The target is a protein annotated as a thiol-disulfide isomerase or thioredoxin.

Target sequence: MSEPDTDVDAGELDTMQPNPAWSADAHEDTVEALAEDGLVFRIWGGDWCGDCRGQLPDFGAALAAAEVPDERVHHYPVEKEDDGSKTGPLVEAYDIELIPTVVVERDGDEVARYVENEDRPIAAYLAARL

Starting minibinder sequence: GFEEELRRAAEEIAEEAARKGKNPNEKHERFLRQYDRALKRLERKYPMTEAKERLIPKVYAEAMKPLRKEIREELARLAQ

Backbone model:
Amino acid sequence: MSEPDTDVDAGELDTMQPNPAWSADAHEDTVEALAEDGLVFRIWGGDWCGDCRGQLPDFGAALAAAEVPDERVHHYPVEKEDDGSKTGPLVEAYDIELIPTVVVERDGDEVARYVENEDRPIAAYLAARL
Amino acid sequence: GFEEELRRAAEEIAEEAARKGKNPNEKHERFLRQYDRALKRLERKYPMTEAKERLIPKVYAEAMKPLRKEIREELARLAQ
Repeated sequence: MSEPDTDVDAGELDTMQPNPAWSADAHEDTVEALAEDGLVFRIWGGDWCGDCRGQLPDFGAALAAAEVPDERVHHYPVEKEDDGSKTGPLVEAYDIELIPTVVVERDGDEVARYVENEDRPIAAYLAARL
Repeated sequence: GFEEELRRAAEEIAEEAARKGKNPNEKHERFLRQYDRALKRLERKYPMTEAKERLIPKVYAEAMKPLRKEIREELARLAQ
């Protein structure tokens, strides 16, 4: 079965720049889970979005602490349309309605998804589902 | 106008966060909280346009970069 073509231009999210104050020592189980070899992380967000500014720096720090290689982390900046919908890379293919949204894939299959506001920080939320 | 006030506010907020934050994490959180407050204040004062909306992420990035550098330097000193 062929996968959708994901060879689209990924952008850059300044909100994914790591919060330097995020402590890996306080999040060892989370970091270990995110460090699983072969995981692919796809992040839809916008630096204009307050939820992204508040949440993504910590997630970026967690990925850096887990030493996830850059080629397995994809940033997809989105824009908000007048009707509230989002436009950007792979938005329709992954059914992205809210940001931040993070999708984790293992061997090409989606294994976890964080959408906008969950009950825990992004990294801990995803780690618990890996 | 909007741009000048946002840039001045962001610079002041970053400087105060670095000076008044109790610890590295509180400095980061203080910036985020105060930047959002400044935005809400300015959005009530000025009609929002696409040009102004594009400034929001730009000013955020410009102000946050030196703050992150200051936090990294503080953590390095504390680790000694």

All structures and binding outcomes here are computed predictions, not measurements.

The first variant, Glu50Lys/Glu53Tyr, is likely an improvement. Both positions lie early in the binder's third helix, where neither glutamate makes lasting contact with the target. Lys50 forms salt bridges with target Glu79 and Glu81, and its backbone hydrogen-bonds to target Asp82. Tyr53 rests against target Trp48 and Lys80, while binder Ile56 and Tyr60 gain contact with target Trp48 and Asp14, respectively. A positive charge plausibly suits this acidic strand, and an aromatic ring the tryptophan beside it, though their contributions can't be separated. Both replacements carry forward as the running best.

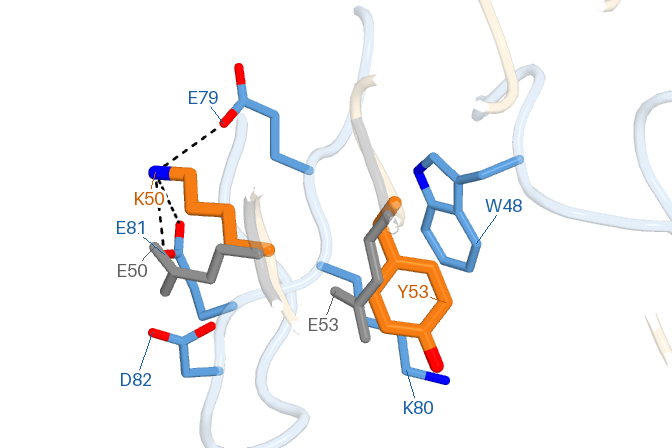
Glu50Lys/Glu53Tyr with the old binder laid onto the new pose, showing old side chains in gray, new ones in orange, and target Trp48, Glu79, Lys80, Glu81 and Asp82 in blue. Dashes in these pictures mark polar contacts in a single prediction; the text goes by what most predictions agree on, which may be fewer bonds.

With Tyr53Gln/Arg68Ile applied, binding to the target is presumably much reduced. Gln53 stays against target Trp48 and Lys80 and even adds hydrogen bonds. Further along the third helix, Arg68 in the running best forms a salt bridge with target Asp14, hydrogen-bonds to its backbone, and lies against target Gln17 and Pro20. Isoleucine keeps only the Pro20 contact. Losing that polar anchor is a reasonable explanation, but losing the aromatic ring could matter too. Neither replacement is kept.

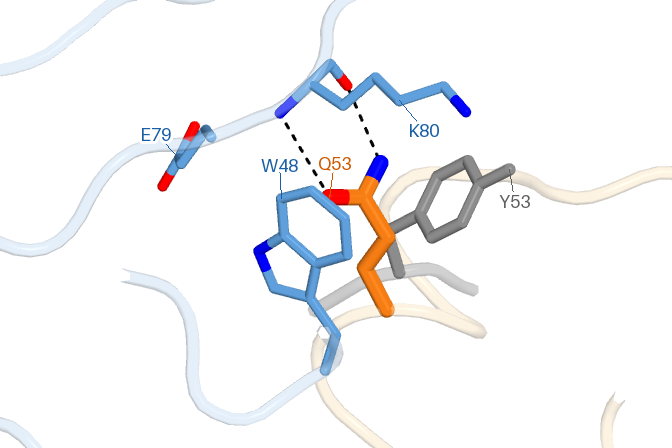
Tyr53Gln beside target Trp48, Glu79 and Lys80.

The Leu32Trp/Pro57Arg variant's affinity for the target is estimated to be far lower than that of the running best. Binder Leu32, in the second helix, normally leans on target Arg53, and binder Pro57, in the third, meets target Asp47 and Trp48. The variant can't be placed reliably on the target, so there are no new contacts to read. Either bulky newcomer might crowd the interface, and both are dropped.

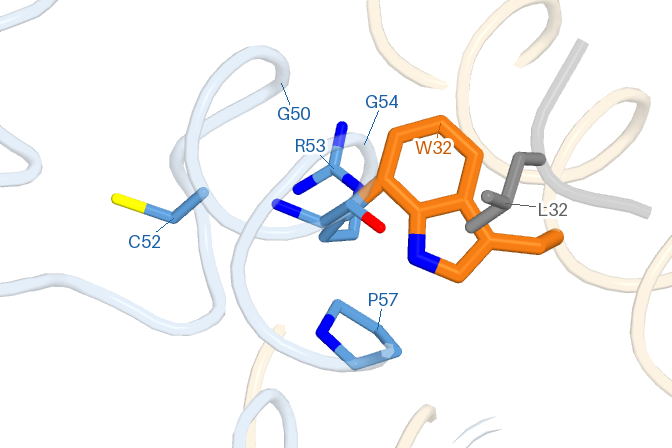
Leu32Trp with target Gly50, Cys52, Arg53, Gly54 and Pro57.

Once Asp36Trp/Thr49His is introduced, the design is predicted to become a much weaker binder. Asp36, in the binder's second helix, has a salt bridge to target Arg53, whereas Thr49, in a binder loop, only grazes target Asp82. No trustworthy bound structure emerges for the variant. Tryptophan can't supply the negative charge, which makes position 36 the more obvious suspect, without clearing His49.

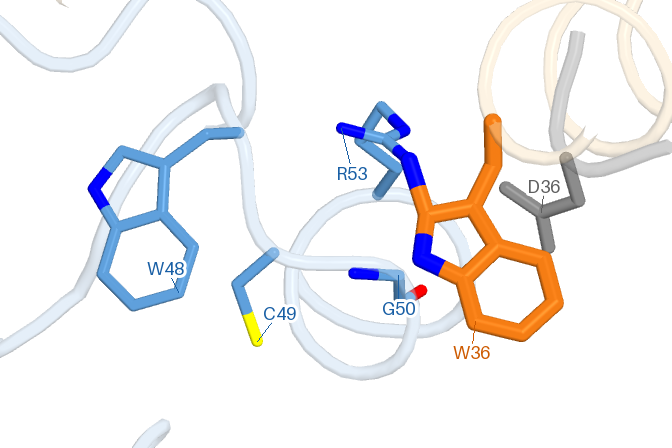
Asp36Trp near target Trp48, Cys49, Gly50 and Arg53.

On this prediction, His28Lys/Arg68Ser would make binding far weaker. Binder His28, in the second helix, sits against target Asn19 and Pro57, and Arg68 supplies the link to target Asp14. The variant's position on the target is uncertain, so the explanation rests on chemistry: serine is probably too short to reach what arginine does, and lysine trades a compact ring for a flexible, charged chain.

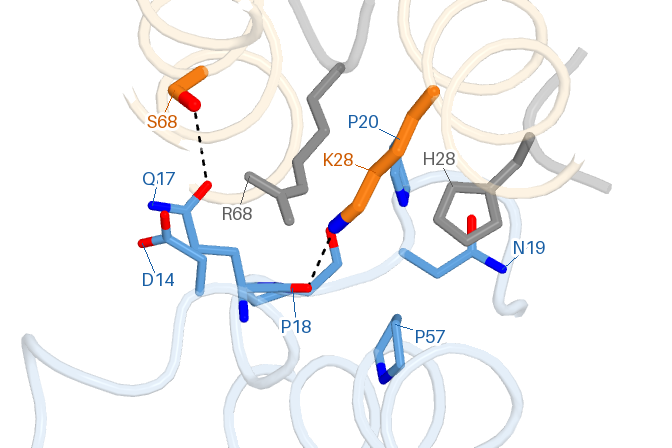
His28Lys/Arg68Ser with target Asp14, Gln17, Asn19, Pro20 and Pro57.

Leu32Arg/Arg68Asn is likely a major setback. Binder position 32 shifts its contact from target Arg53 to Gly54, and Asn68 holds on to none of the arginine's partners. Binder His28 also loses target Pro57, and binder Tyr60 loses target Asp14 and Thr15. Putting a positive charge near target Arg53 may be unfavorable, and shortening residue 68 may loosen the surrounding interface.

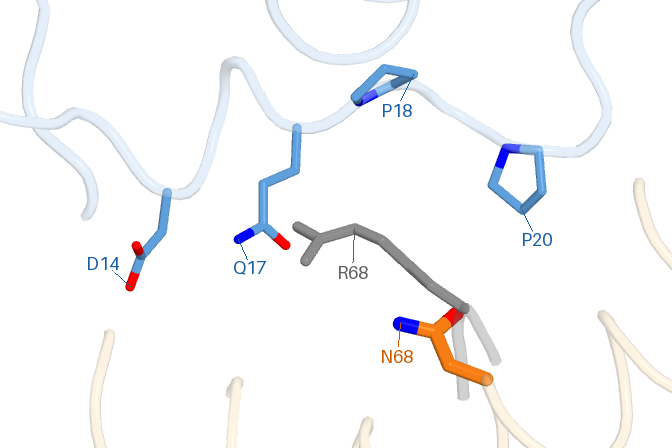
Arg68Asn with target Asp14, Gln17, Pro18 and Pro20.

With Asn25Glu/Asp36Leu applied, binding is presumably reduced sharply. In the running best, Asn25, early in the second helix, touches target Ala21, and Asp36 pairs with target Arg53. The variant has no dependable docked arrangement. Leucine is close to aspartate in size but can't form a salt bridge, which fits a need for charge at 36, although Glu25 may share the blame.

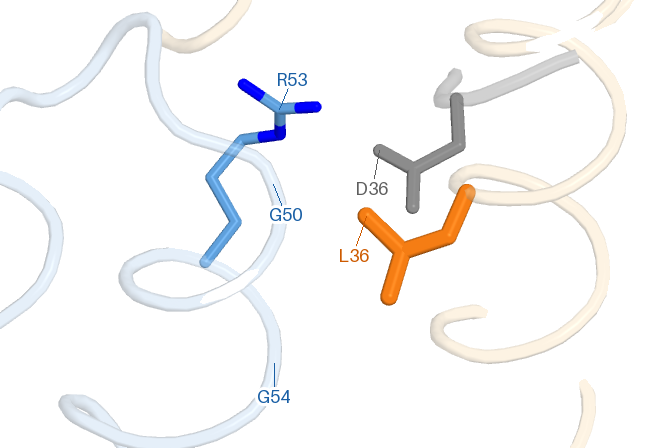
Asp36Leu beside target Gly50, Arg53 and Gly54.

The Glu70His variant's affinity is estimated to be lower than that of the running best. Neither side chain at this third-helix position engages the target steadily. Even so, binder Lys50 loses its salt bridge to target Glu79 and its close fit against Glu81, and binder Tyr53 loses target Trp48. The local contacts don't explain these distant effects. Glu70 stays.

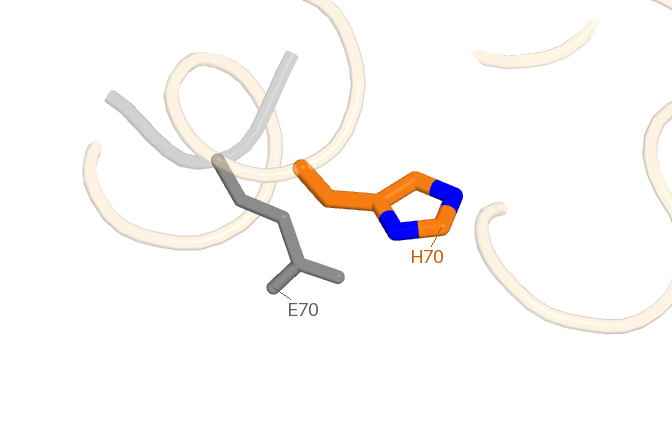
Glu70His, with no target residue close enough to be drawn.

Once Met64His/Arg68Met is introduced, the design is expected to bind more weakly. Binder position 64, in the third helix, has no stable target contact before or after. Met68 still reaches target Pro20 but gives up Asp14 and Gln17. Binder His28 again loses target Pro57, and binder Tyr60 loses target Asp14 and Thr15. This suggests that a long, nonpolar chain does only part of arginine's job, though an effect of His64 can't be excluded.

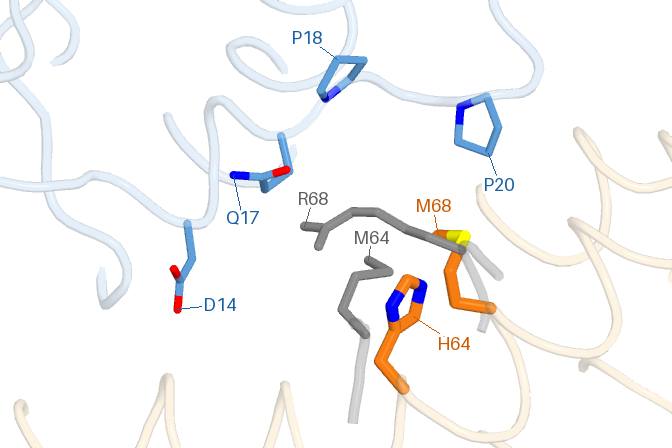
Met64His/Arg68Met with target Asp14, Gln17, Pro18 and Pro20.

On this prediction, Tyr53Asn/Arg72Tyr would make binding much weaker. Late in the binder's third helix, Tyr72 meets target Pro20 as the arginine does. Asn53, however, loses the tyrosine's hold on target Trp48 and Lys80. Binder Lys50 also gives up its salt bridge to target Glu79 and its fit against Glu81, and binder Asn25 leaves target Ala21. The pattern points toward the shorter residue at 53, without isolating it. The running best remains Glu50Lys/Glu53Tyr.

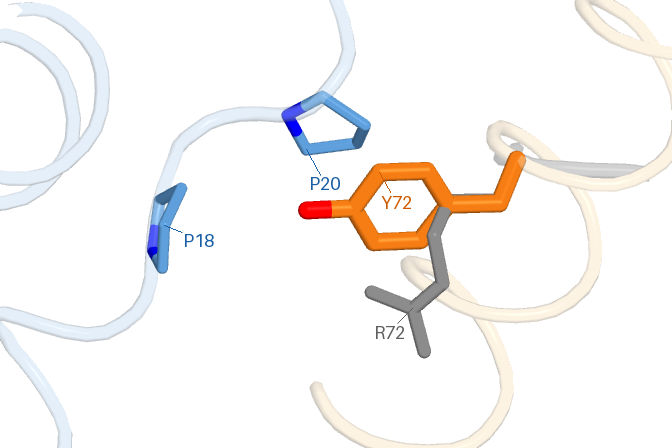
Arg72Tyr beside target Pro18 and Pro20.

Pro57Gly is likely a large improvement. Binder Pro57 presses against target Asp47 and Trp48, while glycine only brushes them, and binder Lys50 now nestles against target Glu79 as well as pairing with its charge. Removing the ring may let the third helix settle better against the target, or relieve the strain that proline puts on a helix. Either way, a residue in contact isn't necessarily a residue that helps. Gly57 joins Lys50 and Tyr53 in the running best.

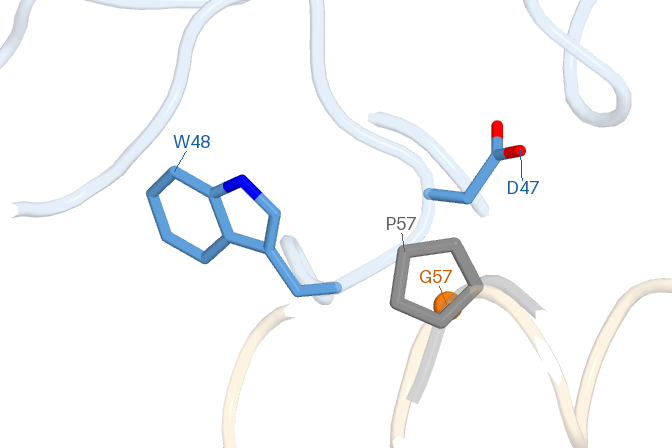
Pro57Gly beside target Asp47 and Trp48.

With Asn25Gln applied, binding is presumably maintained. The amide side chain grows by one carbon, and its contact with target Ala21 becomes marginal. That contact seems to contribute little, and the running best keeps Asn25.

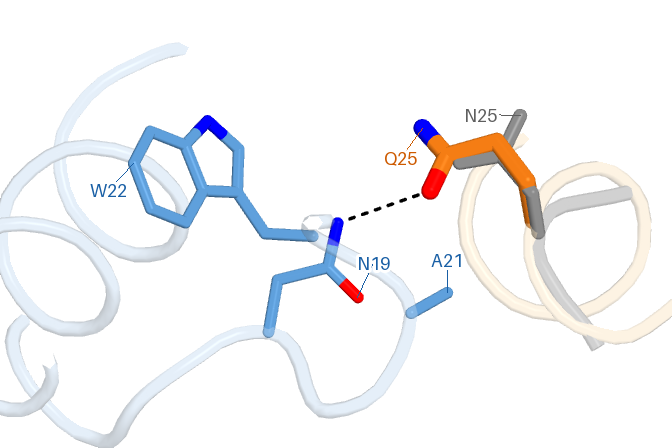
Asn25Gln with target Asn19, Ala21 and Trp22.

The Leu32Val variant's affinity is estimated to be close to that of the running best. Valine lies against target Arg53 just as leucine does, so a modest aliphatic side chain appears sufficient here. With nothing gained, Leu32 stays.

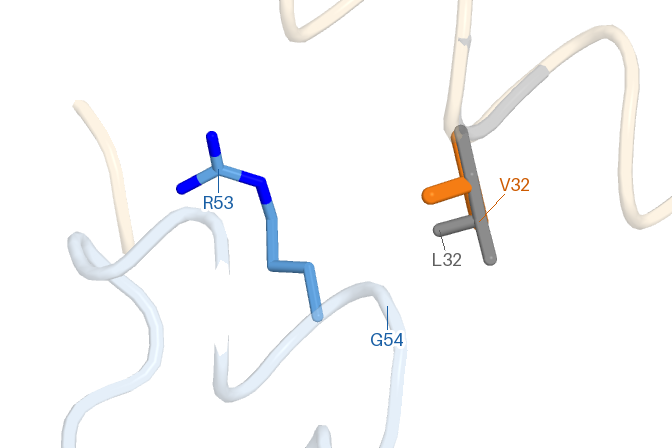
Leu32Val with target Arg53 and Gly54, the old binder laid onto the new pose.

Once Ile71Leu is introduced, the design is predicted to bind neither more tightly nor more weakly. Both isomers reach from the binder's third helix to target Pro20, suggesting that this nonpolar contact is insensitive to where the side chain branches. Ile71 is retained.

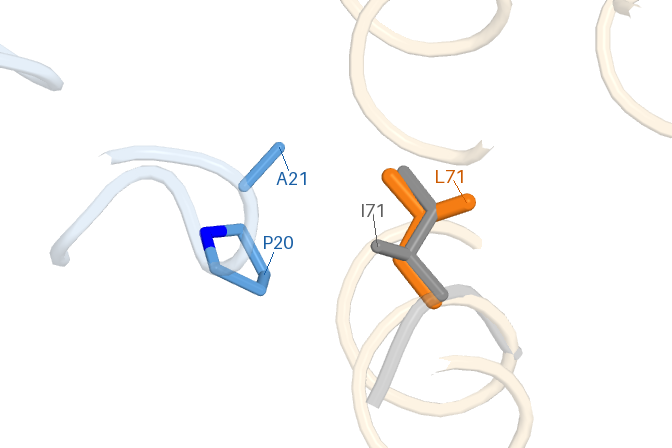
Ile71Leu beside target Pro20 and Ala21.

On this prediction, Leu75Arg would make binding essentially no different. Near the end of the third helix, Leu75 skims target Pro20 and Ala21. Arginine lies against Ala21 and hydrogen-bonds to the backbone of target Pro20 and Trp22. Binder Pro24 and Ile71 also pick up target Ala21, while binder Asn25 loses it. The new hydrogen bonds may simply replace ones made with water, and the replacement isn't carried forward.

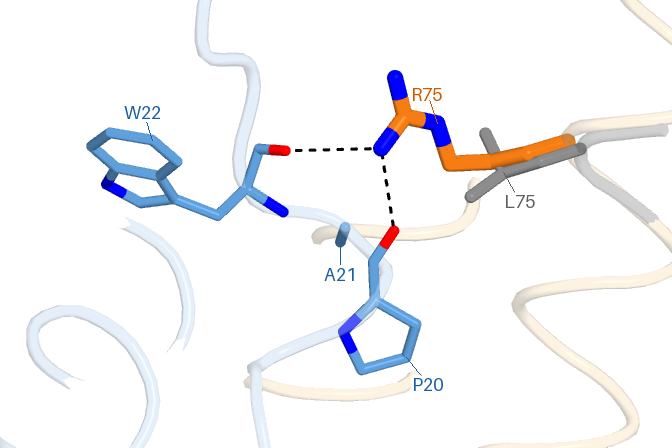
Leu75Arg with target Pro20, Ala21 and Trp22.

Pro24Ala/Arg72Leu is likely a wash. At the start of the binder's second helix, Ala24 makes fuller contact with target Ala21 than proline does, but binder Asn25 loses its own. Leu72 meets target Pro20 as arginine does, which suggests that position 72 contributes mainly hydrocarbon surface, unless the two replacements offset each other. Neither is adopted.

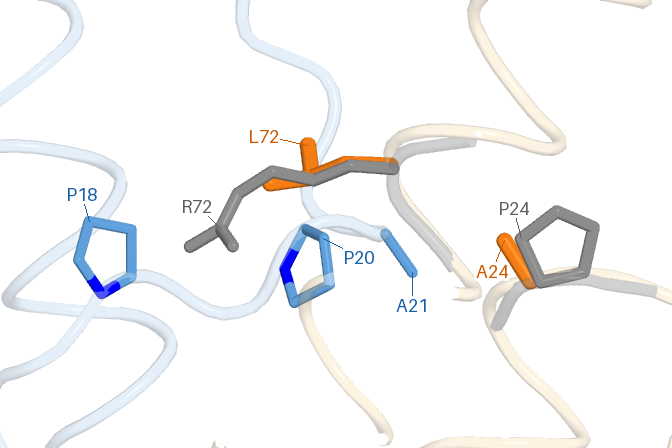
Pro24Ala/Arg72Leu with target Pro18, Pro20 and Ala21.

With Asp36His/Lys50Phe applied, binding is presumably reduced by a wide margin. In the running best, Asp36 pairs with target Arg53, and Lys50 with target Glu79 and Glu81. The variant yields no credible binding geometry. Removing complementary charges at both sites is a plausible cause, but the cost can't be divided between them, and both replacements are discarded.

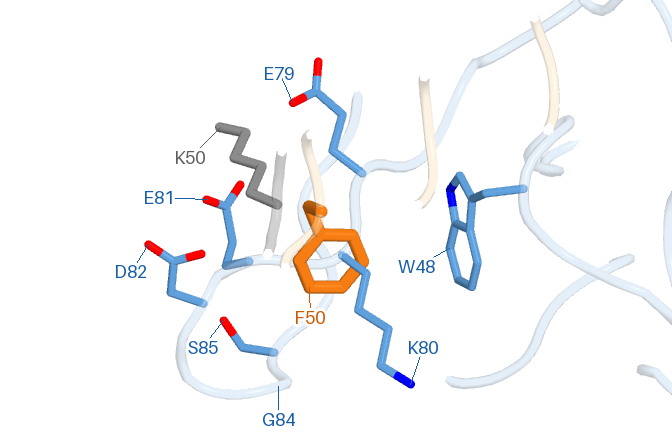
Lys50Phe, with the variant laid onto the earlier design's pose, near target Trp48, Glu79, Lys80, Glu81 and Asp82.

The best design overall is Glu50Lys/Glu53Tyr/Pro57Gly, which has a confidently modelled interface and is predicted to bind far better than the start.

Final sequence: GFEEELRRAAEEIAEEAARKGKNPNEKHERFLRQYDRALKRLERKYPMTKAKYRLIGKVYAEAMKPLRKEIREELARLAQ

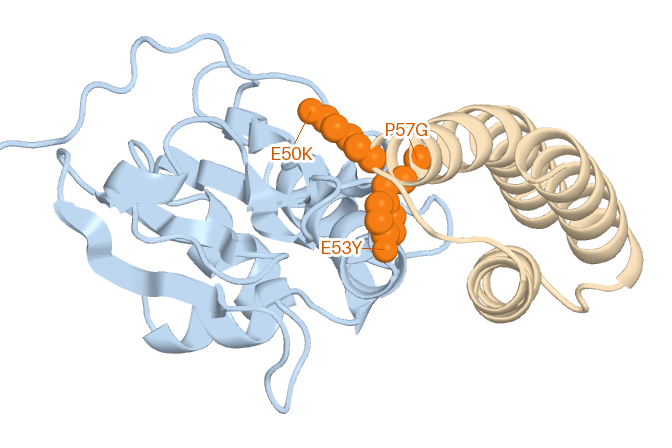
The whole final complex, with the target in pale blue, the binder in pale orange, and Glu50Lys/Glu53Tyr/Pro57Gly as orange spheres.

Against this target, the predictions favor a binder that matches charges patch by patch. On the third helix, that means lysine at 50 facing target Glu79 and Glu81, supported by binder Arg54, which also pairs with Glu79 in the final model. It also means arginine at 68, reaching both the side chain and backbone of target Asp14. On the second helix, they favor aspartate at 36 opposite target Arg53, with binder Tyr35 and a modest aliphatic residue at 32 lying against that same arginine.

Around target Trp48, the preferred binder combination is an aromatic ring at 53, isoleucine at 56 and glycine at 57. Binder Tyr60 and Ala61 cover target Asp14, and binder His28 meets target Asn19 and Pro57. The edge around target Pro20 and Ala21 looks more forgiving: hydrocarbon contact from binder positions 71 and 72 seems enough, and the replacements tried at 24, 25 and 75 leave predicted binding about the same.

The predictions argue against proline at binder position 57 and, for unclear reasons, histidine at 70. They also disfavor removing the charges at 36, 50 or 68, losing the ring at 28 or 53, and putting very large side chains at 32 or 57, though those warnings all come from paired replacements and are less certain for any one position.